Mutating a minibinder against ORF45

Target, ORF45 (possibly a single domain of it): MEYRTKDGDVVDDICYRQYGRSDYALQVYELNPGLAEYGPRLPAGLIIQLPEISKPETPELPKISLFD

Starting minibinder: SRRRWRRQVLRSAEELLARVRRRAAAEPPGSPERRRDERIARNLARFIDVVRRDDRARYGELAEMLRNYALTVNGLPGRFAQIYFLLKDLMNA

Computed backbone of the complex, before any changes:
């Protein structure tokens, strides 16, 4: 899907607003070549592609149930 | 150019280091969160030193460090991801 940036956007916040979590940032940068060149804070008016993320089919991965 | 990529890596890494140091200072003394952030800061300082010297032989392991932090560090994964892709561009230049 497309997202138009606002001045001062950071990818962590965009991911948090879109997915409820910020750990998809690697996928955002990979989907948008050259995005990293703008620095950690993005200018207004960039059109970036946000990855389509389905909820994991294992929603409470065993890593939590194994020892945490 | 390589020189421009290297300057962008350093600028972003120095800003992130300052942010991690500030976060560590705000965490309770002796807490596991503070110890983790202090270790991250030390590793970022080492990363910056390697890039300042342009020690290319170490860039692969540093890229792996950044990628791992982009998956694991609360509150900051996008900043590690950003630097990771800048370093990859520098390595491919």
């Amino acid at each position: 899907m497309e997202y138009r940036t606002k001045d001062g956007d950071v990818v962590d916040d965009i991911c948090y607003r879109q997915y409820g979590r910020s750990d998809y940032a690697l996928q955002v940068y990979e989907l948008n070549p050259g995005l990293a060149e703008y620095g950690p804070r993005l200018p207004a008016g960039l059109i970036i592609q946000l990855p389509e993320i389905s909820k994991p089919e294992t929603p409470e991965l065993p890593k939590i149930s194994l020892f945490d | 150019s390589r020189r421009r990529w290297r300057r962008q890596v350093l600028r972003s890494a120095e800003e992130l280091l300052a942010r991690v140091r500030r976060r560590a200072a705000a965490e309770p003394p002796g807490s596991p969160e503070r110890r983790r952030d202090e270790r991250i800061a030390r590793n970022l300082a080492r990363f910056i030193d390697v890039v300042r010297r342009d020690d290319r032989a170490r860039y692969g392991e540093l890229a792996e460090m950044l990628r791992n932090y982009a998956l694991t560090v609360n509150g900051l994964p996008g900043r590690f991801a950003q630097i990771y892709f800048l370093l990859k561009d520098l390595m491919n230049a």

Every structure and outcome here was predicted by computer, with nothing measured in a lab.

Step 1. Binder tryptophan 5, which rested against target Glu37 from helix 1, was changed to tyrosine. After this mutation, the predicted affinity was higher, and the variant became the best design so far. Tyr5 kept the contact, and binder Gln8 now packed against Glu37 too, perhaps because the smaller ring let the helix settle closer.

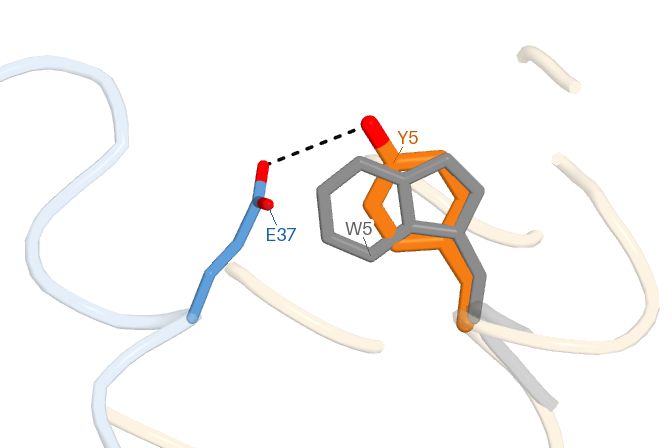
Tryptophan 5 to tyrosine beside target Glu37, with the old side chain gray, the new one orange and target residues blue. Throughout, dashed lines are the polar contacts of just the one model drawn; the text follows the consensus of the predictions, so the two can differ.

Step 2. Binder glutamine 82, on helix 4, lay against target Tyr29, Ala36, Gly39 and Pro40 and hydrogen-bonded to the Ala36 backbone. When it became phenylalanine, what we saw was far looser predicted binding, so glutamine stayed. The binder could no longer be placed reliably. A bulky ring cannot make that hydrogen bond and probably crowded the site.

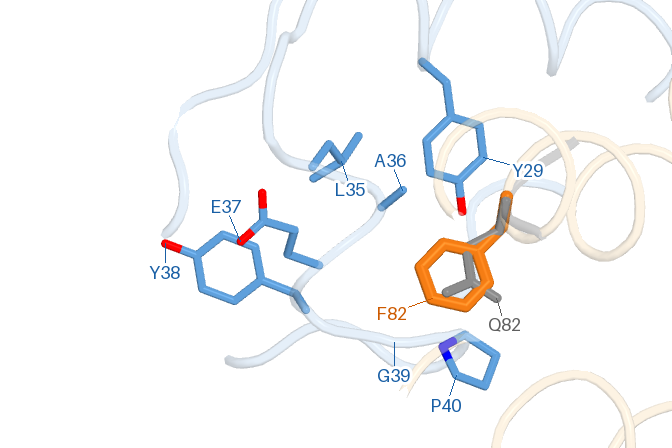
Glutamine 82 to phenylalanine, overlaid on the earlier pose, with target Tyr29, Ala36, Gly39 and Pro40.

Step 3. Arginine 79 to isoleucine replaced a helix 4 residue that touched target Pro40 and sat near the positive target Arg41. In brief, the mutation seemed to hurt predicted binding and was dropped. Ile79 still touched Pro40, but binder Glu15 lost its salt bridge to Arg41, and binder Gln8 its packing against target Glu37. Those losses may have outweighed any relief from charge repulsion.

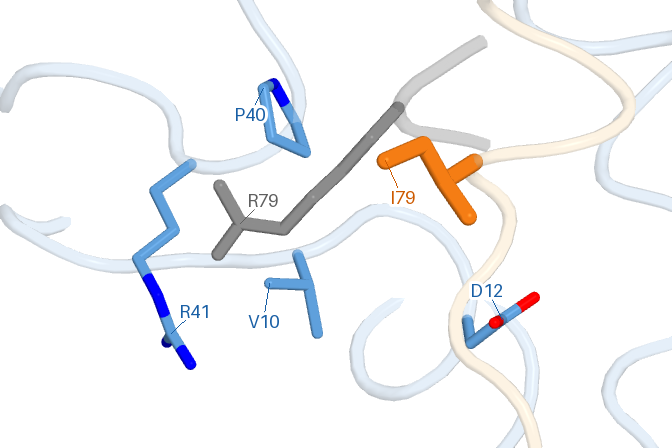
Arginine 79 to isoleucine, with target Val10, Asp12, Pro40 and Arg41.

Step 4. Binder arginine 4, on helix 1, formed a salt bridge with target Glu37. After its mutation to histidine, the computed affinity was about the same, and arginine was retained. His4 only grazed Glu37, suggesting that the bridge contributed little.

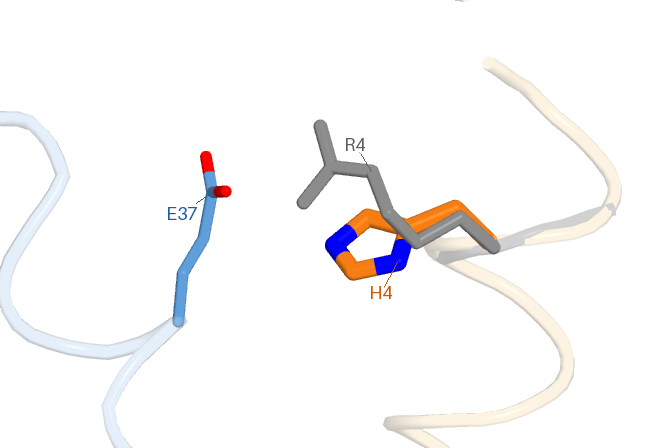
Arginine 4 to histidine, beside target Glu37.

Step 5. Binder proline 77, at the start of helix 4, leaned on target Asp12 and Ser22. With alanine introduced there, we saw tighter predicted binding, and Ala77 joined Tyr5 in the best design so far. It still touched Ser22, and its backbone hydrogen-bonded to Asp12. Proline lacks the backbone NH that can bond to a carboxylate, which likely explains the gain. Meanwhile, binder Gln8 stopped packing against target Glu37, and binder Arg19 came near target Arg41.

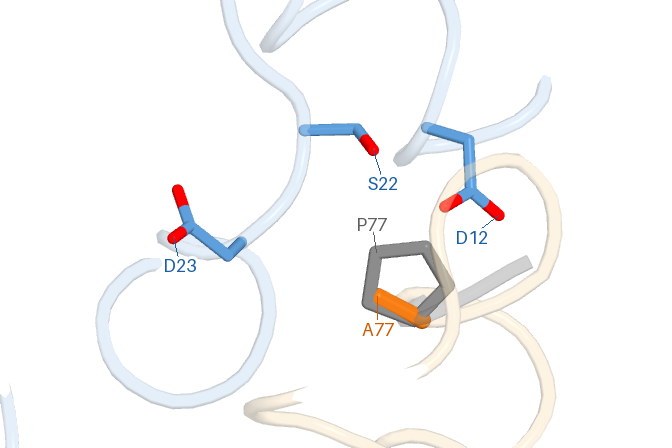
Proline 77 to alanine, with the old binder overlaid on the new pose, near target Asp12, Ser22 and Asp23.

Step 6. Arginine 79 to histidine revisited the binder position beside target Pro40 and Arg41. The quick reading was that it hurt modelled binding, and it was set aside. His79 kept the Pro40 contact without the close pairing of positive charges, so the contacts did not explain the decline.

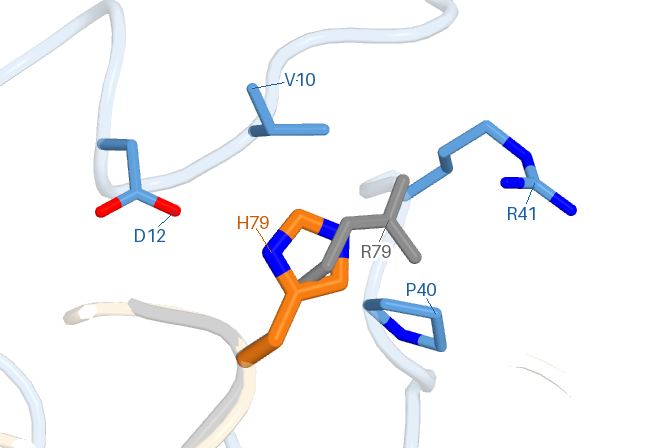
Arginine 79 to histidine, with target Val10, Asp12, Pro40 and Arg41.

Step 7. Binder arginine 58, on helix 3, just brushed target Phe67. After it was changed to leucine, the expected affinity was lower, so arginine remained. Leu58 made no lasting contact with the target. Arginine's reach or charge may have mattered, though so faint a contact is thin evidence.

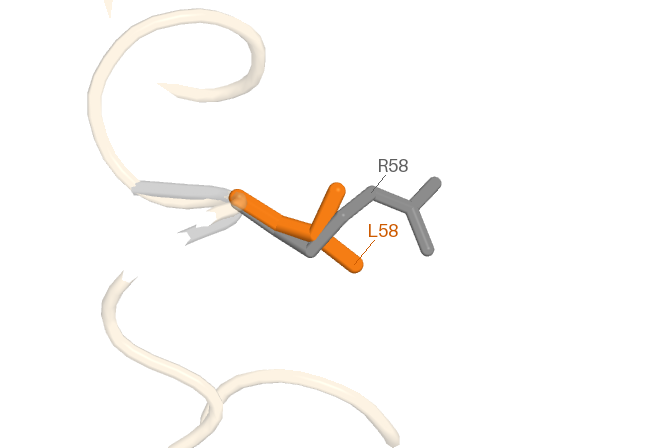
Arginine 58 to leucine, with the old binder overlaid on the new pose and no target residue near enough to draw.

Step 8. Glutamine 82 to leucine returned to the binder residue nestled among target Tyr29, Ala36, Gly39 and Pro40. With this mutation, we saw much looser predicted binding, and it was discarded. No dependable bound arrangement emerged. Leucine is close to glutamine in size, so the missing hydrogen bond to Ala36 probably explains both replacements better than bulk does.

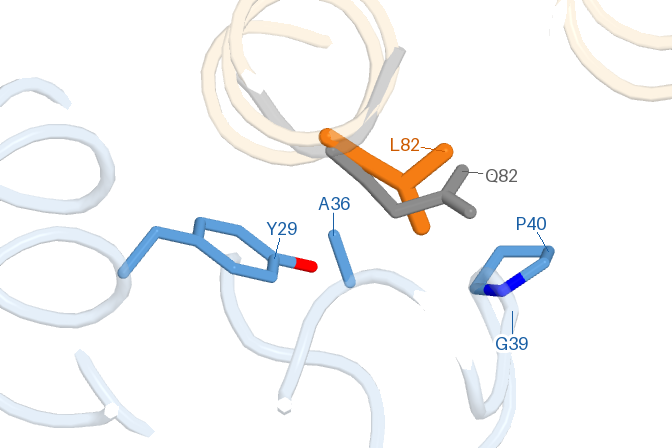
Glutamine 82 to leucine, among target Tyr29, Ala36, Gly39 and Pro40.

Step 9. Three binder mutations came together: glutamate 64 to arginine, leucine 76 to methionine and arginine 79 to tryptophan. Glu64, on helix 3, had no stable target contact, Leu76 grazed target Asp12 from a loop, and Arg79 touched target Pro40. In short, the set seemed neutral for predicted binding and was not kept. Arg64 stayed unengaged, Met76 grazed Asp12, Trp79 lay against Pro40, and binder Tyr5 gained a hydrogen bond to target Glu37. Gains and losses may have cancelled.

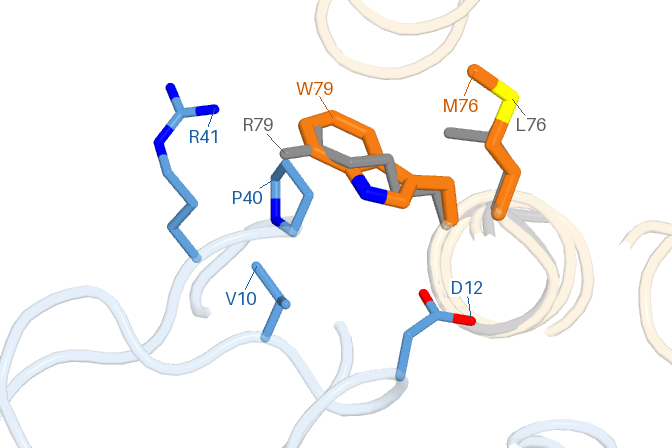
Arginine 79 to tryptophan and leucine 76 to methionine, with target Val10, Asp12, Pro40 and Arg41.

Step 10. This step combined glutamate 61 to phenylalanine, glutamate 64 to methionine and glycine 78 to tryptophan. On the binder, Glu61 touched target Leu66, Glu64 had no regular partner, and the Gly78 backbone hydrogen-bonded to target Asp12. After these mutations, the predicted affinity was far lower, and none was carried forward. The binder's placement became uncertain. Tryptophan may not have fitted where helix 4 met Asp12, but its effect was not isolated.

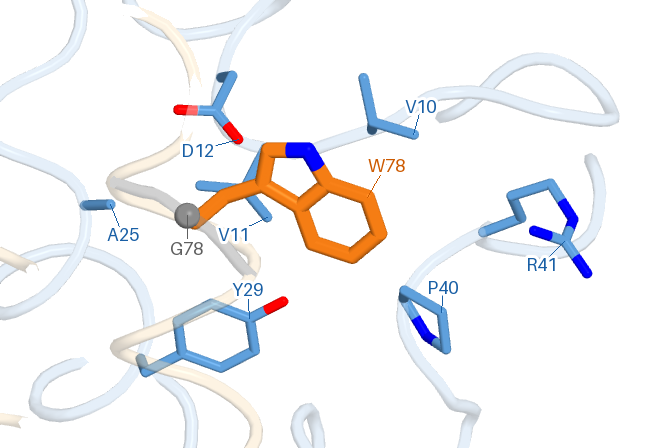
Glycine 78 to tryptophan, overlaid on the earlier pose, with target Asp12, Ala25, Tyr29 and Pro40.

Step 11. Binder serine 12, on helix 1, lightly touched target Pro40. When glutamate took its place, we saw far looser computed binding, so serine stayed. Glu12 only skimmed target Gly39 and Pro40. Binder Ala77 lost its hydrogen bond to target Asp12, and binder Arg19 and Arg79 were no longer near target Arg41. The longer, charged side chain may have nudged the binder out of position.

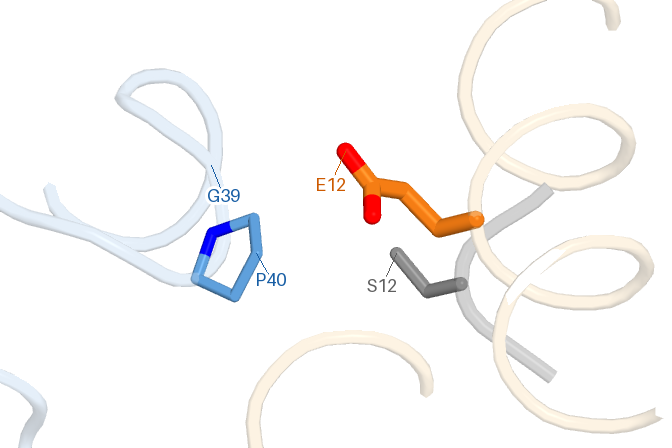
Serine 12 to glutamate, beside target Gly39 and Pro40.

Step 12. Leucine 76 to phenylalanine altered the binder loop residue that grazed target Asp12. At a glance, it seemed neutral for predicted binding, and leucine was kept. Phe76 hardly reached Asp12 either, although binder Arg67 now met target Leu26. This position probably lay too near the edge for a ring to help.

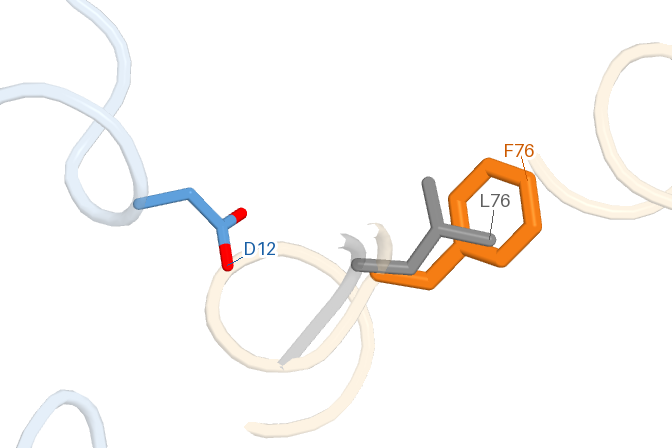
Leucine 76 to phenylalanine, beside target Asp12.

Step 13. Glutamate 61 to phenylalanine was now tried alone, where binder helix 3 touched target Leu66. After this mutation, the modelled affinity was lower, and it was dropped. Phe61 still touched Leu66, leaving the cause unclear. The loss was smaller than in step 10, suggesting that the other mutations there had added to the damage.

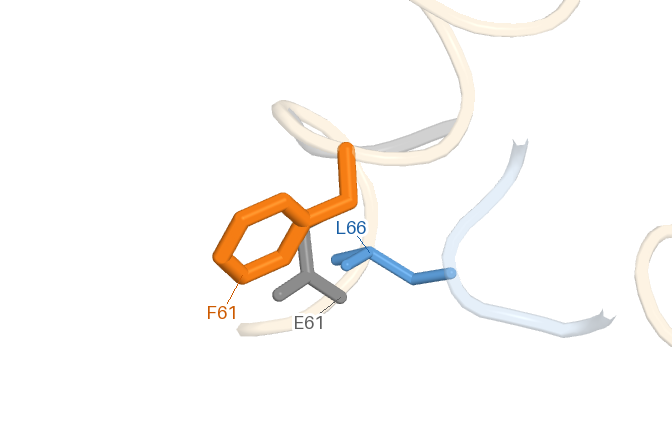
Glutamate 61 to phenylalanine, beside target Leu66.

Step 14. Arginine 79 to leucine again changed the binder's neighbour of target Pro40 and Arg41. With leucine in place, we saw much looser predicted binding, and arginine stayed. Leu79 touched Pro40, as every replacement had, so that contact could not account for the differences. Perhaps the site preferred a long or broad side chain, though tryptophan was tested only alongside other mutations.

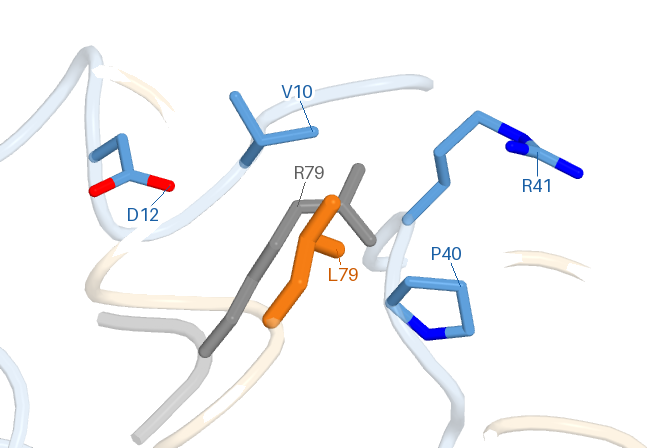
Arginine 79 to leucine, with target Val10, Asp12, Pro40 and Arg41.

Step 15. Asparagine 68 to phenylalanine replaced a helix 3 residue lying against target Pro62. The short version was that predicted binding seemed unchanged, and the mutation was not adopted. Phe68 spread across target Pro59, Glu60 and Pro62, while target Asp68 gained a salt bridge with binder Arg42 and a hydrogen bond from binder Asn43 to its backbone. These contacts may have added little because this end of the target could be flexible.

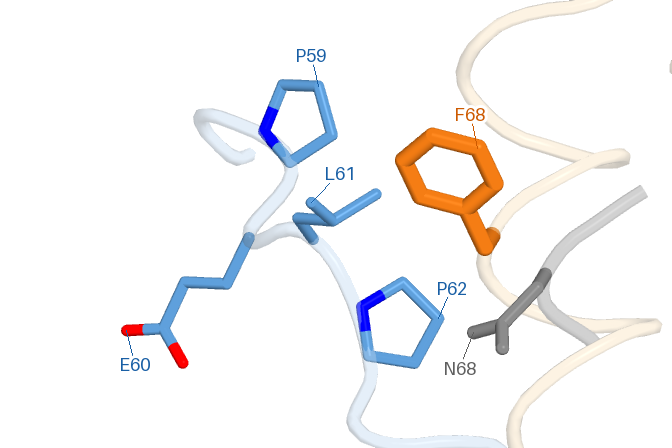
Asparagine 68 to phenylalanine, with target Pro59, Glu60, Leu61 and Pro62.

Step 16. Binder alanine 81, on helix 4, was tucked against target Ala25, Leu26 and Tyr29. After its mutation to glutamine, the expected affinity was far lower, so alanine remained. The complex could not be modelled with confidence. This snug, largely nonpolar spot probably had no room for a longer, polar side chain.

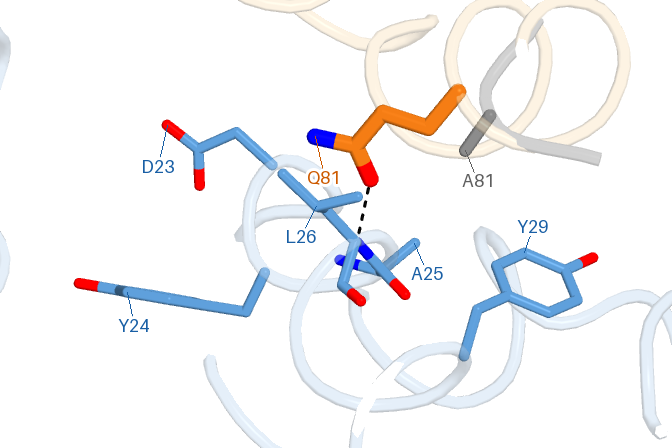
Alanine 81 to glutamine, with target Ala25, Leu26 and Tyr29.

Step 17. Leucine 62 to glycine, asparagine 68 to tyrosine and aspartate 89 to glycine came together. Binder Leu62 had touched target Phe67, binder Asn68 had touched target Pro62, and binder Asp89, on helix 4, had sat near the similarly negative target Glu37. With all three introduced, we saw tighter predicted binding, making this the best design so far. Gly62 only brushed target Leu66 and Phe67, Tyr68 lay against target Leu61 and Ile64, and Gly89 had no lasting contact. Glu37 gained a hydrogen bond with binder Tyr5 and lost its salt bridge with binder Arg4. Reduced repulsion or new aromatic packing may have helped, but no single mutation could be credited.

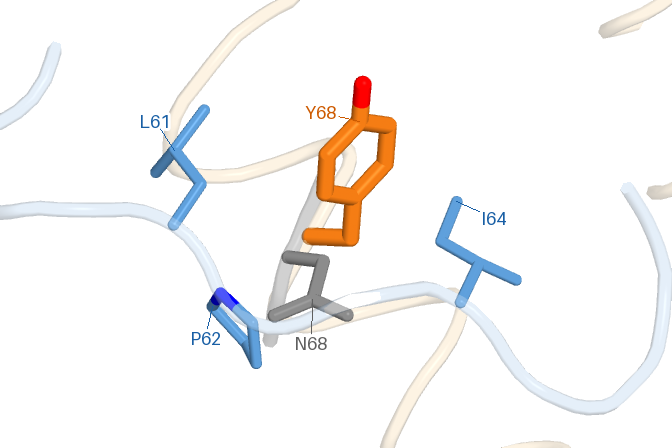
Asparagine 68 to tyrosine, with target Leu61, Pro62 and Ile64.

The design from step 17 was the best overall and was predicted to bind far better than the start. It carried tryptophan 5 to tyrosine, leucine 62 to glycine, asparagine 68 to tyrosine, proline 77 to alanine and aspartate 89 to glycine.

Final minibinder: SRRRYRRQVLRSAEELLARVRRRAAAEPPGSPERRRDERIARNLARFIDVVRRDDRARYGEGAEMLRYYALTVNGLAGRFAQIYFLLKGLMNA

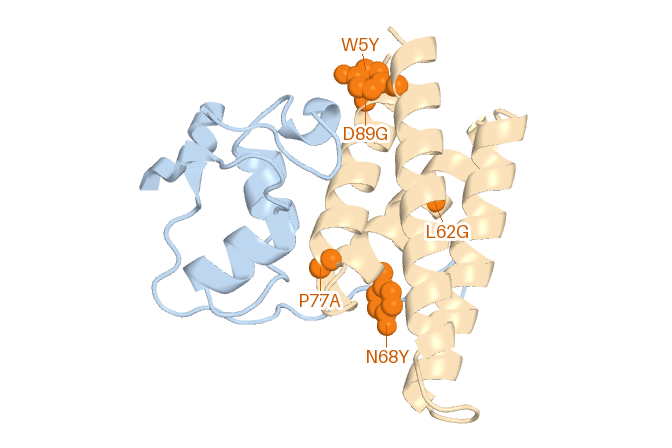
The final complex, with the target pale blue, the binder pale orange and side chains that differ from the start as orange spheres.

Against ORF45, the predictions favored an interface centred on binder helix 4. At its start, Ala77, Gly78 and Arg79 offered backbone hydrogen bonds to target Asp12, which argues against proline at 77 and possibly against bulk at 78. Position 81 favored a small side chain against target Ala25, Leu26 and Tyr29, and position 82 a glutamine able to bond to the target's Ala36 backbone. Binder Ala70, Leu71, Tyr84 and Phe85 surrounded target Leu26, and binder Leu86 met target Ala36 and Glu37, although none of these was varied.

Around that core, the predictions favored binder Tyr5 beside target Glu37, a small serine over glutamate at binder position 12, and keeping binder Arg58, Glu61 and Arg79. Binder Gly62, Tyr68 and Gly89 were supported only as a set. The main thing to avoid was trading a polar or charged residue for a greasy one simply because it faced a nonpolar patch or a like charge: at binder positions 58, 61, 79 and 82, every such mutation tested alone weakened predicted binding.